# Reading a minibinder's interface with an archaeal glutaminase

The target is a glutaminase from Archaea: MLEVGLVMLQGSRRAHEIAIQNASELTNTQVSIRELRSLDDLIGGGLDAIILPGGESTTMRIVGGEDGTGLLGPLYSIIRENGDMPVLATCAGAILLADPQDGGDPIISAEVDRNAWGRQIDSFIGPVAVENANSPIQCVFIRAPRFTDARKPSVIATFDGEPVGVRESNRIALTFHPELSGTTIFHEMLIEAALSVQRGAAA

The starting design is a 70-residue minibinder: MTEKDYEYLKKLGERVYEEYKDKVDIDFDDFLETFVKLAEEHVNSNGELNTSEADLYDMLIAIAQSYLIH

Co-folded model of the target and the binder:
Amino acid sequence: MLEVGLVMLQGSRRAHEIAIQNASELTNTQVSIRELRSLDDLIGGGLDAIILPGGESTTMRIVGGEDGTGLLGPLYSIIRENGDMPVLATCAGAILLADPQDGGDPIISAEVDRNAWGRQIDSFIGPVAVENANSPIQCVFIRAPRFTDARKPSVIATFDGEPVGVRESNRIALTFHPELSGTTIFHEMLIEAALSVQRGAAA
Amino acid sequence: MTEKDYEYLKKLGERVYEEYKDKVDIDFDDFLETFVKLAEEHVNSNGELNTSEADLYDMLIAIAQSYLIH
């Protein structure tokens, strides 16, 4: 059984819940979702993986900061202190991992620009080539950030040859919303990473 | 997409936008255009919209949340 923390700083994330549940079935792995809204939801530990969904990055920092729910500081500490902690960050979530703005190091070694696509291309759907996928996946970009430096992590997803998804250790950062196109491949990657950590710990 | 489907999408867009209009940096026309563009990917071979209302709300909420002002 895996316990997956789903960050809900801007409310429910039904599409991610469905995606991780479908990935649970495809991987024959029992998953329990813990809703992460405030620092109180981190009490007791026991998270095997974290999903950090999109939204608006500045708002998320305020809501999840010390003057808000207090979630983000302790959450970043959990990730930084547990280098094997699987994380799936999408859209604005990728911005937070690349630039936590808390005085500490980036959680993923990439640079991300939230205004990089230009005014005329705010949101679109396009074919994303995914590592280990047989054919491109139509993925949803909503006011998506853009990697301005993705040379250190492994590039696992591209759009028109441009990196749009990266992985460093068990930390996956995507500029798009895989959950809105119904694909489970990245949520499956998250489960597989969590299982690998459990097997290593049991050895 | 049918004219009936478009009017349905517009009504859904109006409901969600009403909750967010004072909280977002996007006007209704652009909000609706973005939503319709994404929803058009769920039109079947007969030109009819083929997705659940819950999935449409997920799209609308994702758009609105991406434009929140602080």
């Amino acid at each position: 059984m895996l316990e997956v923390g789903l960050v809900m700083l801007q409310g429910s994330r039904r599409a991610h819940e469905i995606a991780i549940q479908n990935a649970s079935e495809l991987t024959n792995t029992q998953v329990s979702i813990r809703e992460l809204r405030s620092l109180d939801d981190l009490i007791g530990g026991g998270l095997d993986a974290i999903i950090l969904p999109g939204g608006e990055s500045t708002t998320m920092r305020i809501v999840g900061g010390e003057d808000g729910t207090g979630l983000l500081g302790p959450l970043y500490s959990i990730i930084r202190e547990n280098g094997d902690m699987p994380v799936l960050a999408t859209c604005a979530g990728a911005i937070l991992l690349a630039d936590p703005q808390d005085g500490g190091d980036p959680i993923i070694s990439a640079e991300v620009d939230r205004n990089a696509w230009g005014r005329q291309i705010d949101s679109f759907i396009g074919p994303v080539a995914v590592e280990n996928a047989n054919s491109p996946i139509q993925c949803v970009f909503i006011r998506a950030p853009r990697f301005t430096d993705a040379r250190k992590p492994s590039v696992i997803a591209t759009f028109d040859g441009e990196p749009v998804g990266v992985r460093e250790s068990n930390r996956i950062a995507l500029t798009f919303h895989p959950e809105l196109s119904g694909t489970t491949i990245f949520h499956e990657m998250l489960i597989e990473a969590a299982l690998s950590v459990q097997r290593g710990a049991a050895a | 997409m049918t004219e009936k489907d478009y009017e349905y999408l517009k009504k859904l867009g109006e409901r969600v936008y009403e909750e967010y209009k004072d909280k977002v940096d996007i006007d209704f026309d652009d909000f609706l255009e973005t939503f319709v563009k994404l929803a058009e990917e769920h039109v079947n071979s007969n030109g009819e919209l083929n997705t659940s209302e819950a999935d449409l709300y997920d799209m609308l909420i994702a758009i609105a949340q991406s434009y929140l002002i602080h």

The target's site includes hydrophobic strand residues (I125, V140, I142), helical stretches around R14, T58 and L180, and loops bearing Q10, R13, E56 and R143. The binder faces it with helices 2 and 3 and its final residue. All structures and binding changes here are computed predictions, not measurements.

Each trial makes one substitution in the template, meaning the best design so far.

## L38Y

What happens when L38, on binder helix 2, becomes tyrosine? The variant is predicted to bind far more weakly. Leucine rests against the target's I125, V140 and I142, whereas the tyrosine variant cannot be placed reliably. A bulky ring with a polar tip may fit this hydrophobic surface poorly. L38 stays.

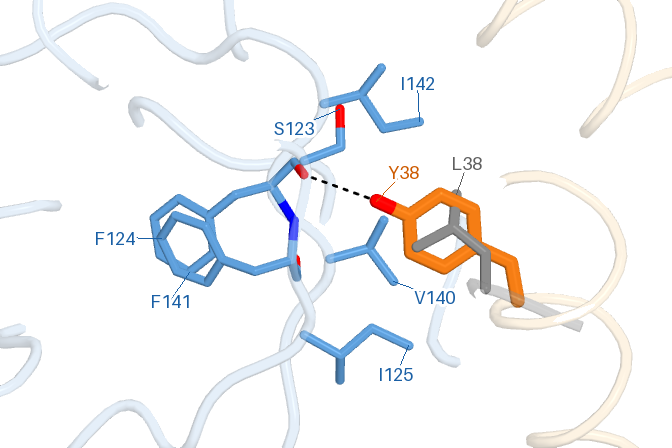
L38Y, with the old side chain gray, the new one orange and target residues, including I125, V140 and I142, blue. Dashes in these pictures mark polar contacts in a single prediction; the discussion ignores those that don't recur across predictions.

## H70S

How does serine fare in place of the binder's terminal H70? The calculation disfavors it, so histidine remains. Histidine lies against target T58 and I62, but serine reaches only T58. Binder Q65 also loses its packing on target Q10 and its backbone hydrogen bond with E56, suggesting that this end sits less securely.

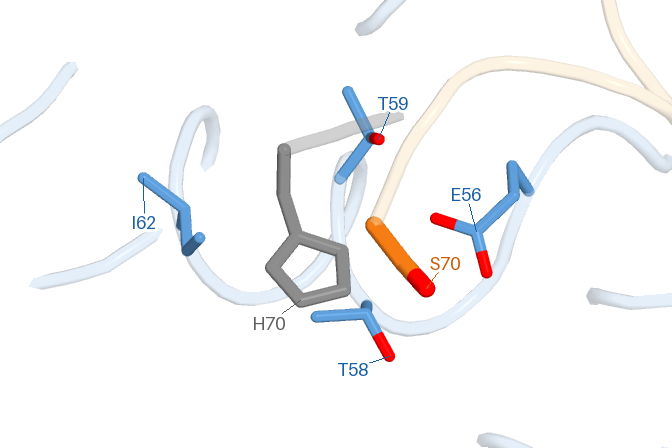
H70S beside target E56, T58, T59 and I62.

## K37A

Does trimming K37 on helix 2 to alanine matter? Predicted binding is about the same, and the template is unchanged. Lysine's hydrogen bond to the target's S123 backbone disappears, leaving alanine just brushing I125. New links from binder D25 to target R143 and from binder Y67 to target S123 may compensate.

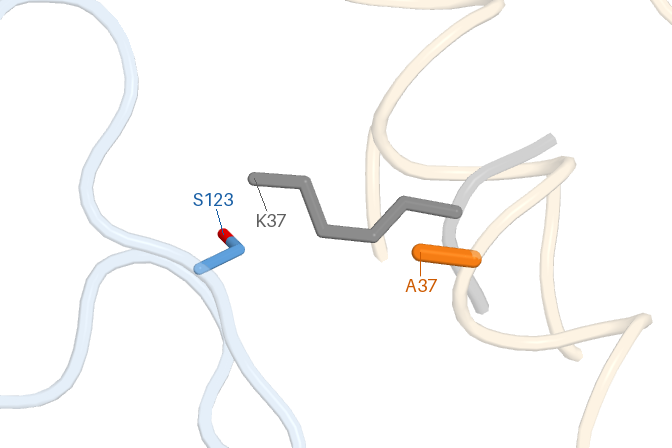
K37A near target S123.

## D58T

What follows when D58 on helix 3 becomes threonine? The substitution is predicted to be damaging and is dropped. Aspartate packs against target R14 and forms a salt bridge with it, while neutral threonine only grazes R14 and A15. Losing the charge pair is a plausible cause, though binder K37 and Q65 lose contacts too.

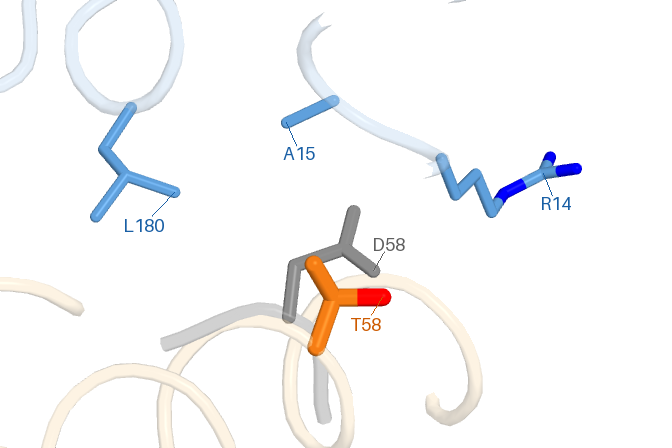
D58T with target R14, A15 and L180.

## A62L

What does leucine do in place of A62 on helix 3? This variant is predicted to bind more tightly and becomes the template. Alanine scarcely reaches target I142 and L180, whereas leucine settles against H177 and L180, probably filling spare space with nonpolar surface. Other contacts shift as well, with binder L38 trading target I125 and I142 for L180.

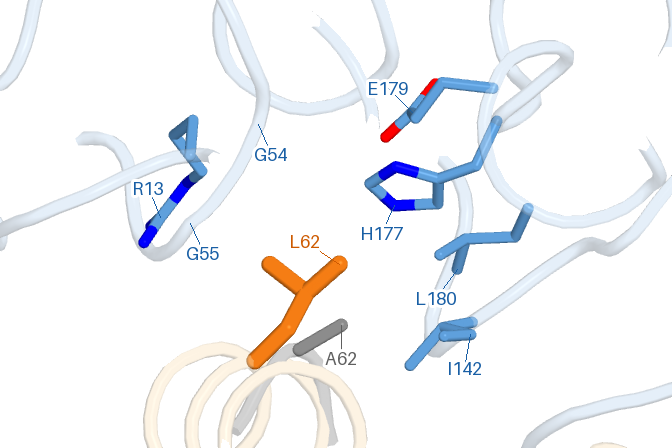
A62L among target residues including I142, H177 and L180.

## E41V

How does the design respond when E41 on helix 2 becomes valine? It is a far better predicted binder, and V41 is carried forward. Glutamate lies against target I125 alone, while valine also meets V140 and S181. A compact nonpolar group likely suits this largely hydrophobic patch better than a charge that prefers water. Binder L38 also gains target S123 and F124, although binder D55 loses its salt bridge to target R14.

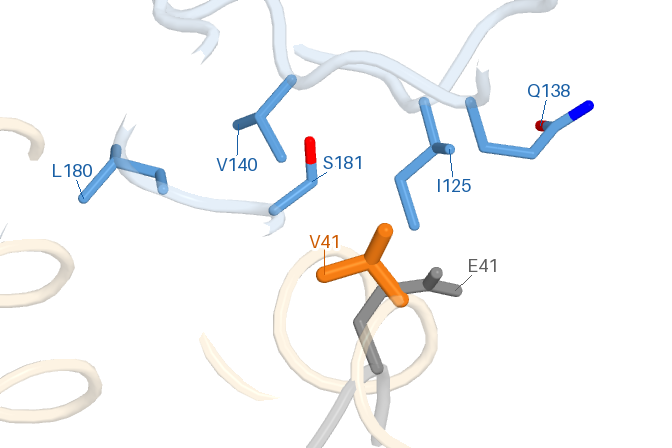
E41V facing target residues including I125, V140 and S181.

## E40Q

Does glutamine at the neighboring E40 make a difference? It is predicted to be tolerated, with no clear gain, so E40 stays. Both side chains only skim target I125, which suggests that the charge here contributes little.

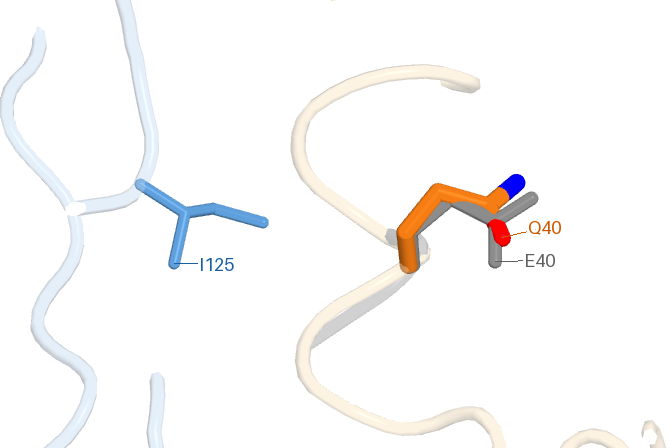
E40Q next to target I125.

## I63F

What if I63 on helix 3 becomes phenylalanine? The calculation has no real preference, and isoleucine is retained. Either hydrophobic side chain leans on target I142. Elsewhere, binder D55 and D58 gain salt bridges to target R14 while helix 2 loses some contacts, changes that may cancel.

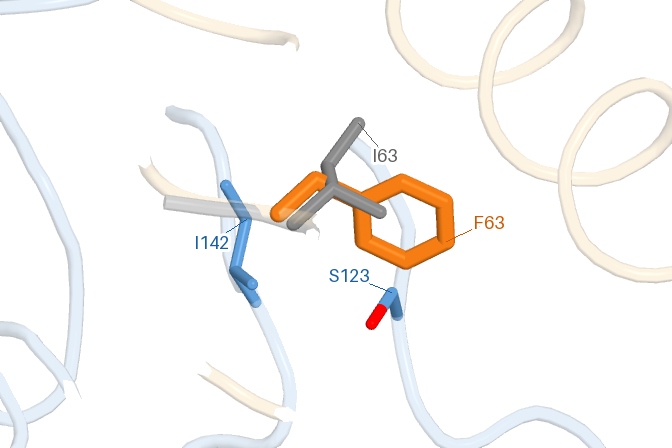
I63F with target S123 and I142.

## H42F

How does phenylalanine compare with H42 on helix 2? The two are predicted to bind about equally, so H42 remains. Histidine hydrogen-bonds to the target's L180 backbone and touches S181. Phenylalanine cannot make that bond and hardly meets L180. Contacts also rearrange around binder D55 and D58, so the bond's own worth is unclear.

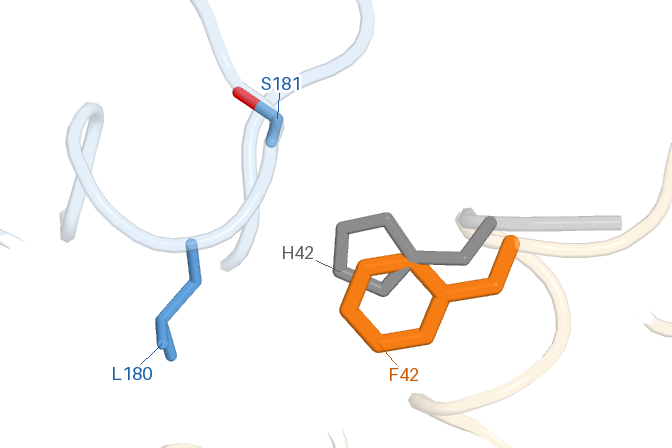
H42F beside target L180 and S181.

## H70N

What comes of ending the binder with asparagine? The substitution is predicted to be tolerated, without displacing the template. H70 now hydrogen-bonds to target E56 and rests on E56 and T58. Asparagine keeps that bond and the T58 contact, and adds a hydrogen bond to T59. Its amide may reach partners that serine could not, although serine was tried in an earlier template.

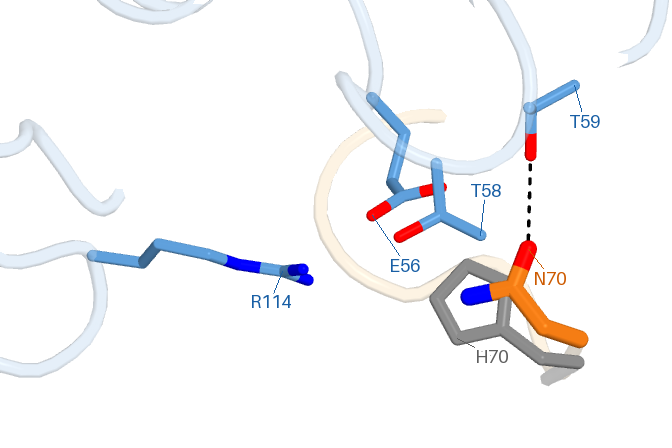
H70N near target E56, T58, T59 and R114.

## I61R

Does arginine in place of I61 on helix 3 change anything? Predicted binding holds level, and I61 is kept. Isoleucine makes only glancing contact with target R13, and arginine finds no lasting partner. Its flexible side chain may simply turn toward solvent, away from the like charge.

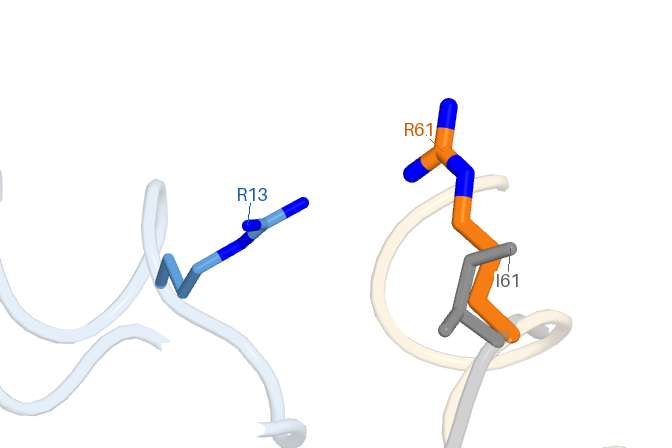
I61R alongside target R13.

## L38F

What happens with phenylalanine at L38 on helix 2? The variant is a poorer predicted binder and is set aside. The ring keeps leucine's contacts with target S123, F124, V140 and I142 and adds I125. However, binder V41 loses target I125 and V140, and binder H42 loses its hydrogen bond to target L180. Together with the tyrosine result, this suggests that an aromatic ring here crowds the interface.

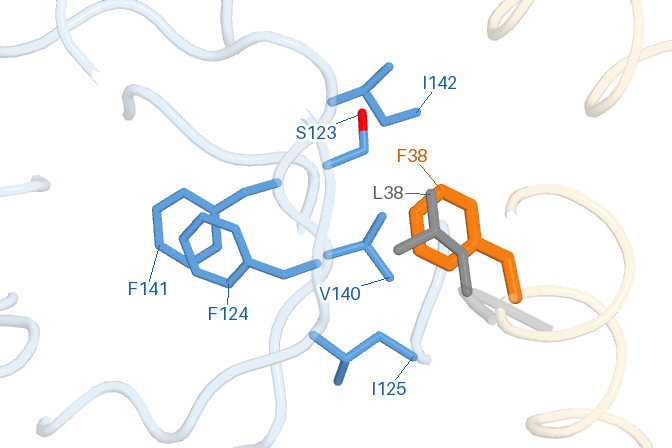
L38F against target S123, F124, I125, V140, F141 and I142.

## E40N

How does the shorter, neutral asparagine do at E40 on helix 2? The calculation finds little difference, leaving the template as it is. Like glutamate and glutamine, asparagine barely reaches target I125, as expected of a position at the rim.

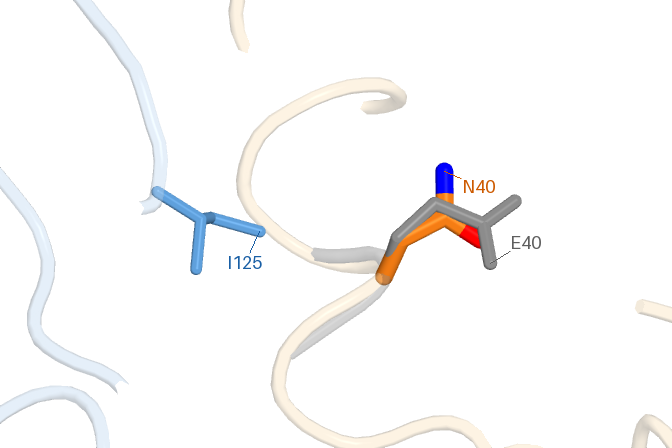
E40N near target I125.

## D55I

What results when D55 on helix 3 becomes isoleucine? The calculation favors it, and I55 joins the template. Aspartate, no longer paired with target R14, only brushes A15, I18 and L180. Isoleucine nestles against A15 and L180, so a nonpolar side chain seems to use this spot better than an unpaired charge. Binder Y67 also gains a hydrogen bond to target D122.

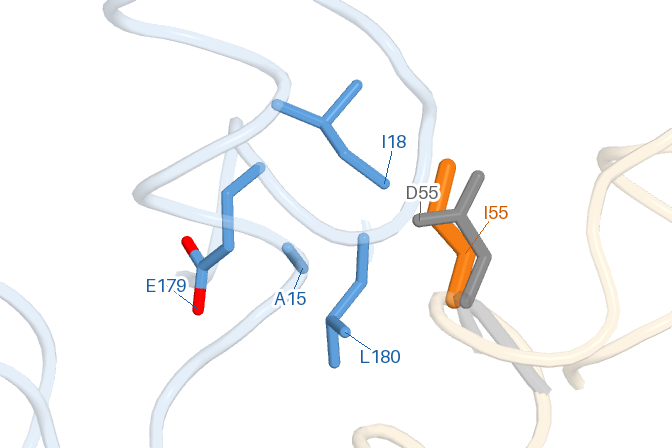
D55I among target A15, I18, E179 and L180.

## E40V

What about a hydrophobic valine at E40 on helix 2? Predicted binding hardly moves, and glutamate stays. Both make only faint contact with target I125. Unlike its neighbor at binder position 41, this valine apparently has little target surface to cover.

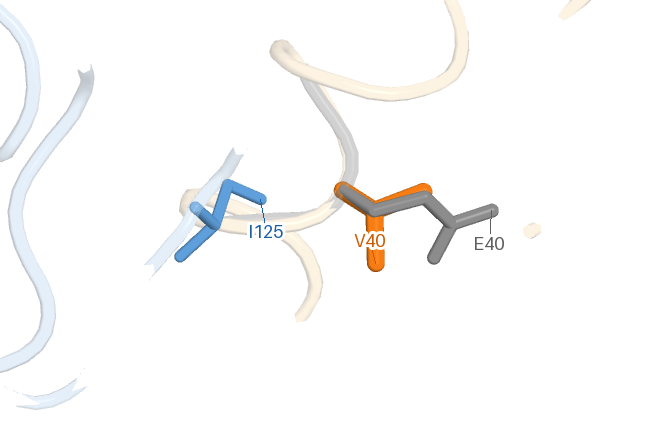
E40V beside target I125.

## K37T

How does threonine fare at K37 on helix 2? It is predicted to be tolerated but offers no advantage, so K37 remains. The hydrogen bond to the target's S123 backbone gives way to a light touch on I125. As with alanine, the bond appears dispensable.

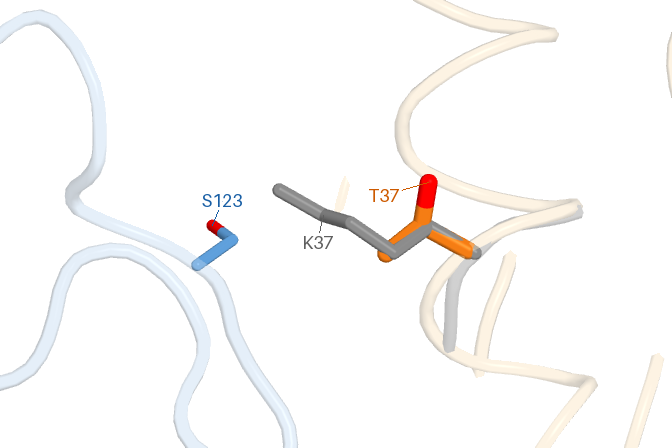
K37T with target S123.

## Q65D

What does a negative charge do at Q65 on helix 3? The aspartate variant is predicted to bind about as tightly, and is not adopted. Glutamine lies against target Q10 and hydrogen-bonds to its backbone and to R13. Aspartate instead forms a salt bridge with R13 and touches target G55, seemingly an even trade.

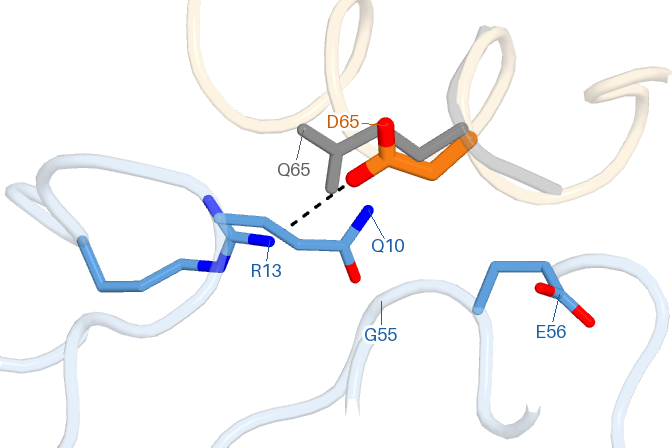
Q65D near target Q10, R13, G55 and E56.

## M59I

Does exchanging M59 on helix 3 for isoleucine matter? The calculation rates the two alike, and methionine stays. Both rest on target L180, which appears to accept either a flexible or a branched nonpolar partner here.

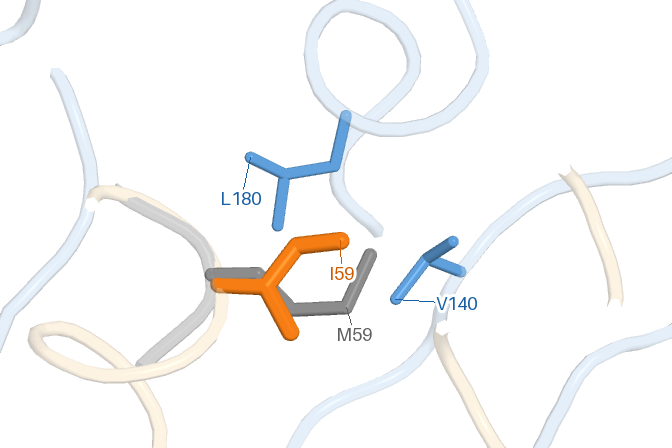
M59I beside target V140 and L180.

## The resulting design

The best design carries A62L, E41V and D55I: MTEKDYEYLKKLGERVYEEYKDKVDIDFDDFLETFVKLAEVHVNSNGELNTSEAILYDMLILIAQSYLIH

It is predicted to bind far more tightly than the starting design, and its interface is modelled with confidence.

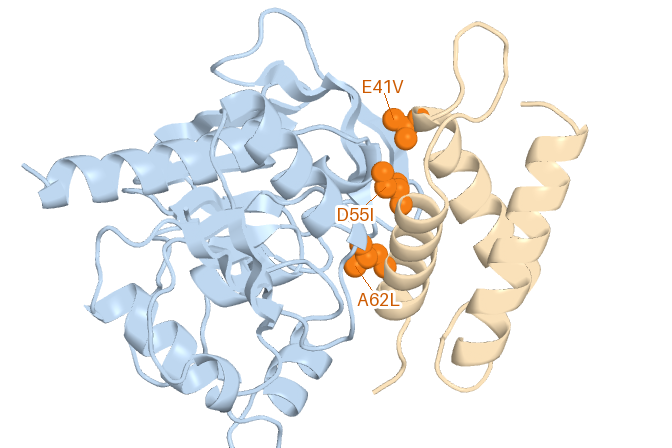
The final complex, with the target pale blue, the binder pale orange and the side chains that differ from the start as orange spheres.

## What this target wants from a binder

The predictions favor aliphatic side chains over the target's hydrophobic strands and around its L180. On binder helix 2, L38 and V41 together cover target I125, V140 and I142. On helix 3, I55, M59 and L62 gather around target L180, while binder I63 meets target I142. Binder position 59 also accepts isoleucine, and 63 accepts phenylalanine.

Around this core, the predictions favor keeping polar partners: aspartate at binder position 58 near target R14, and histidine or asparagine at 70 near target E56 and T58. Glutamine or aspartate at binder position 65 serves target R13. Binder S66 and Y67 contact target R143 but are never varied, while positions 37, 40, 42 and 61 are indifferent to the substitutions tried.

The calculation argues against aromatic rings at binder position 38, especially tyrosine, as well as threonine at 58 and serine at 70. It also prefers the aliphatic replacements to the original acids at 41 and 55 and to the small alanine at 62.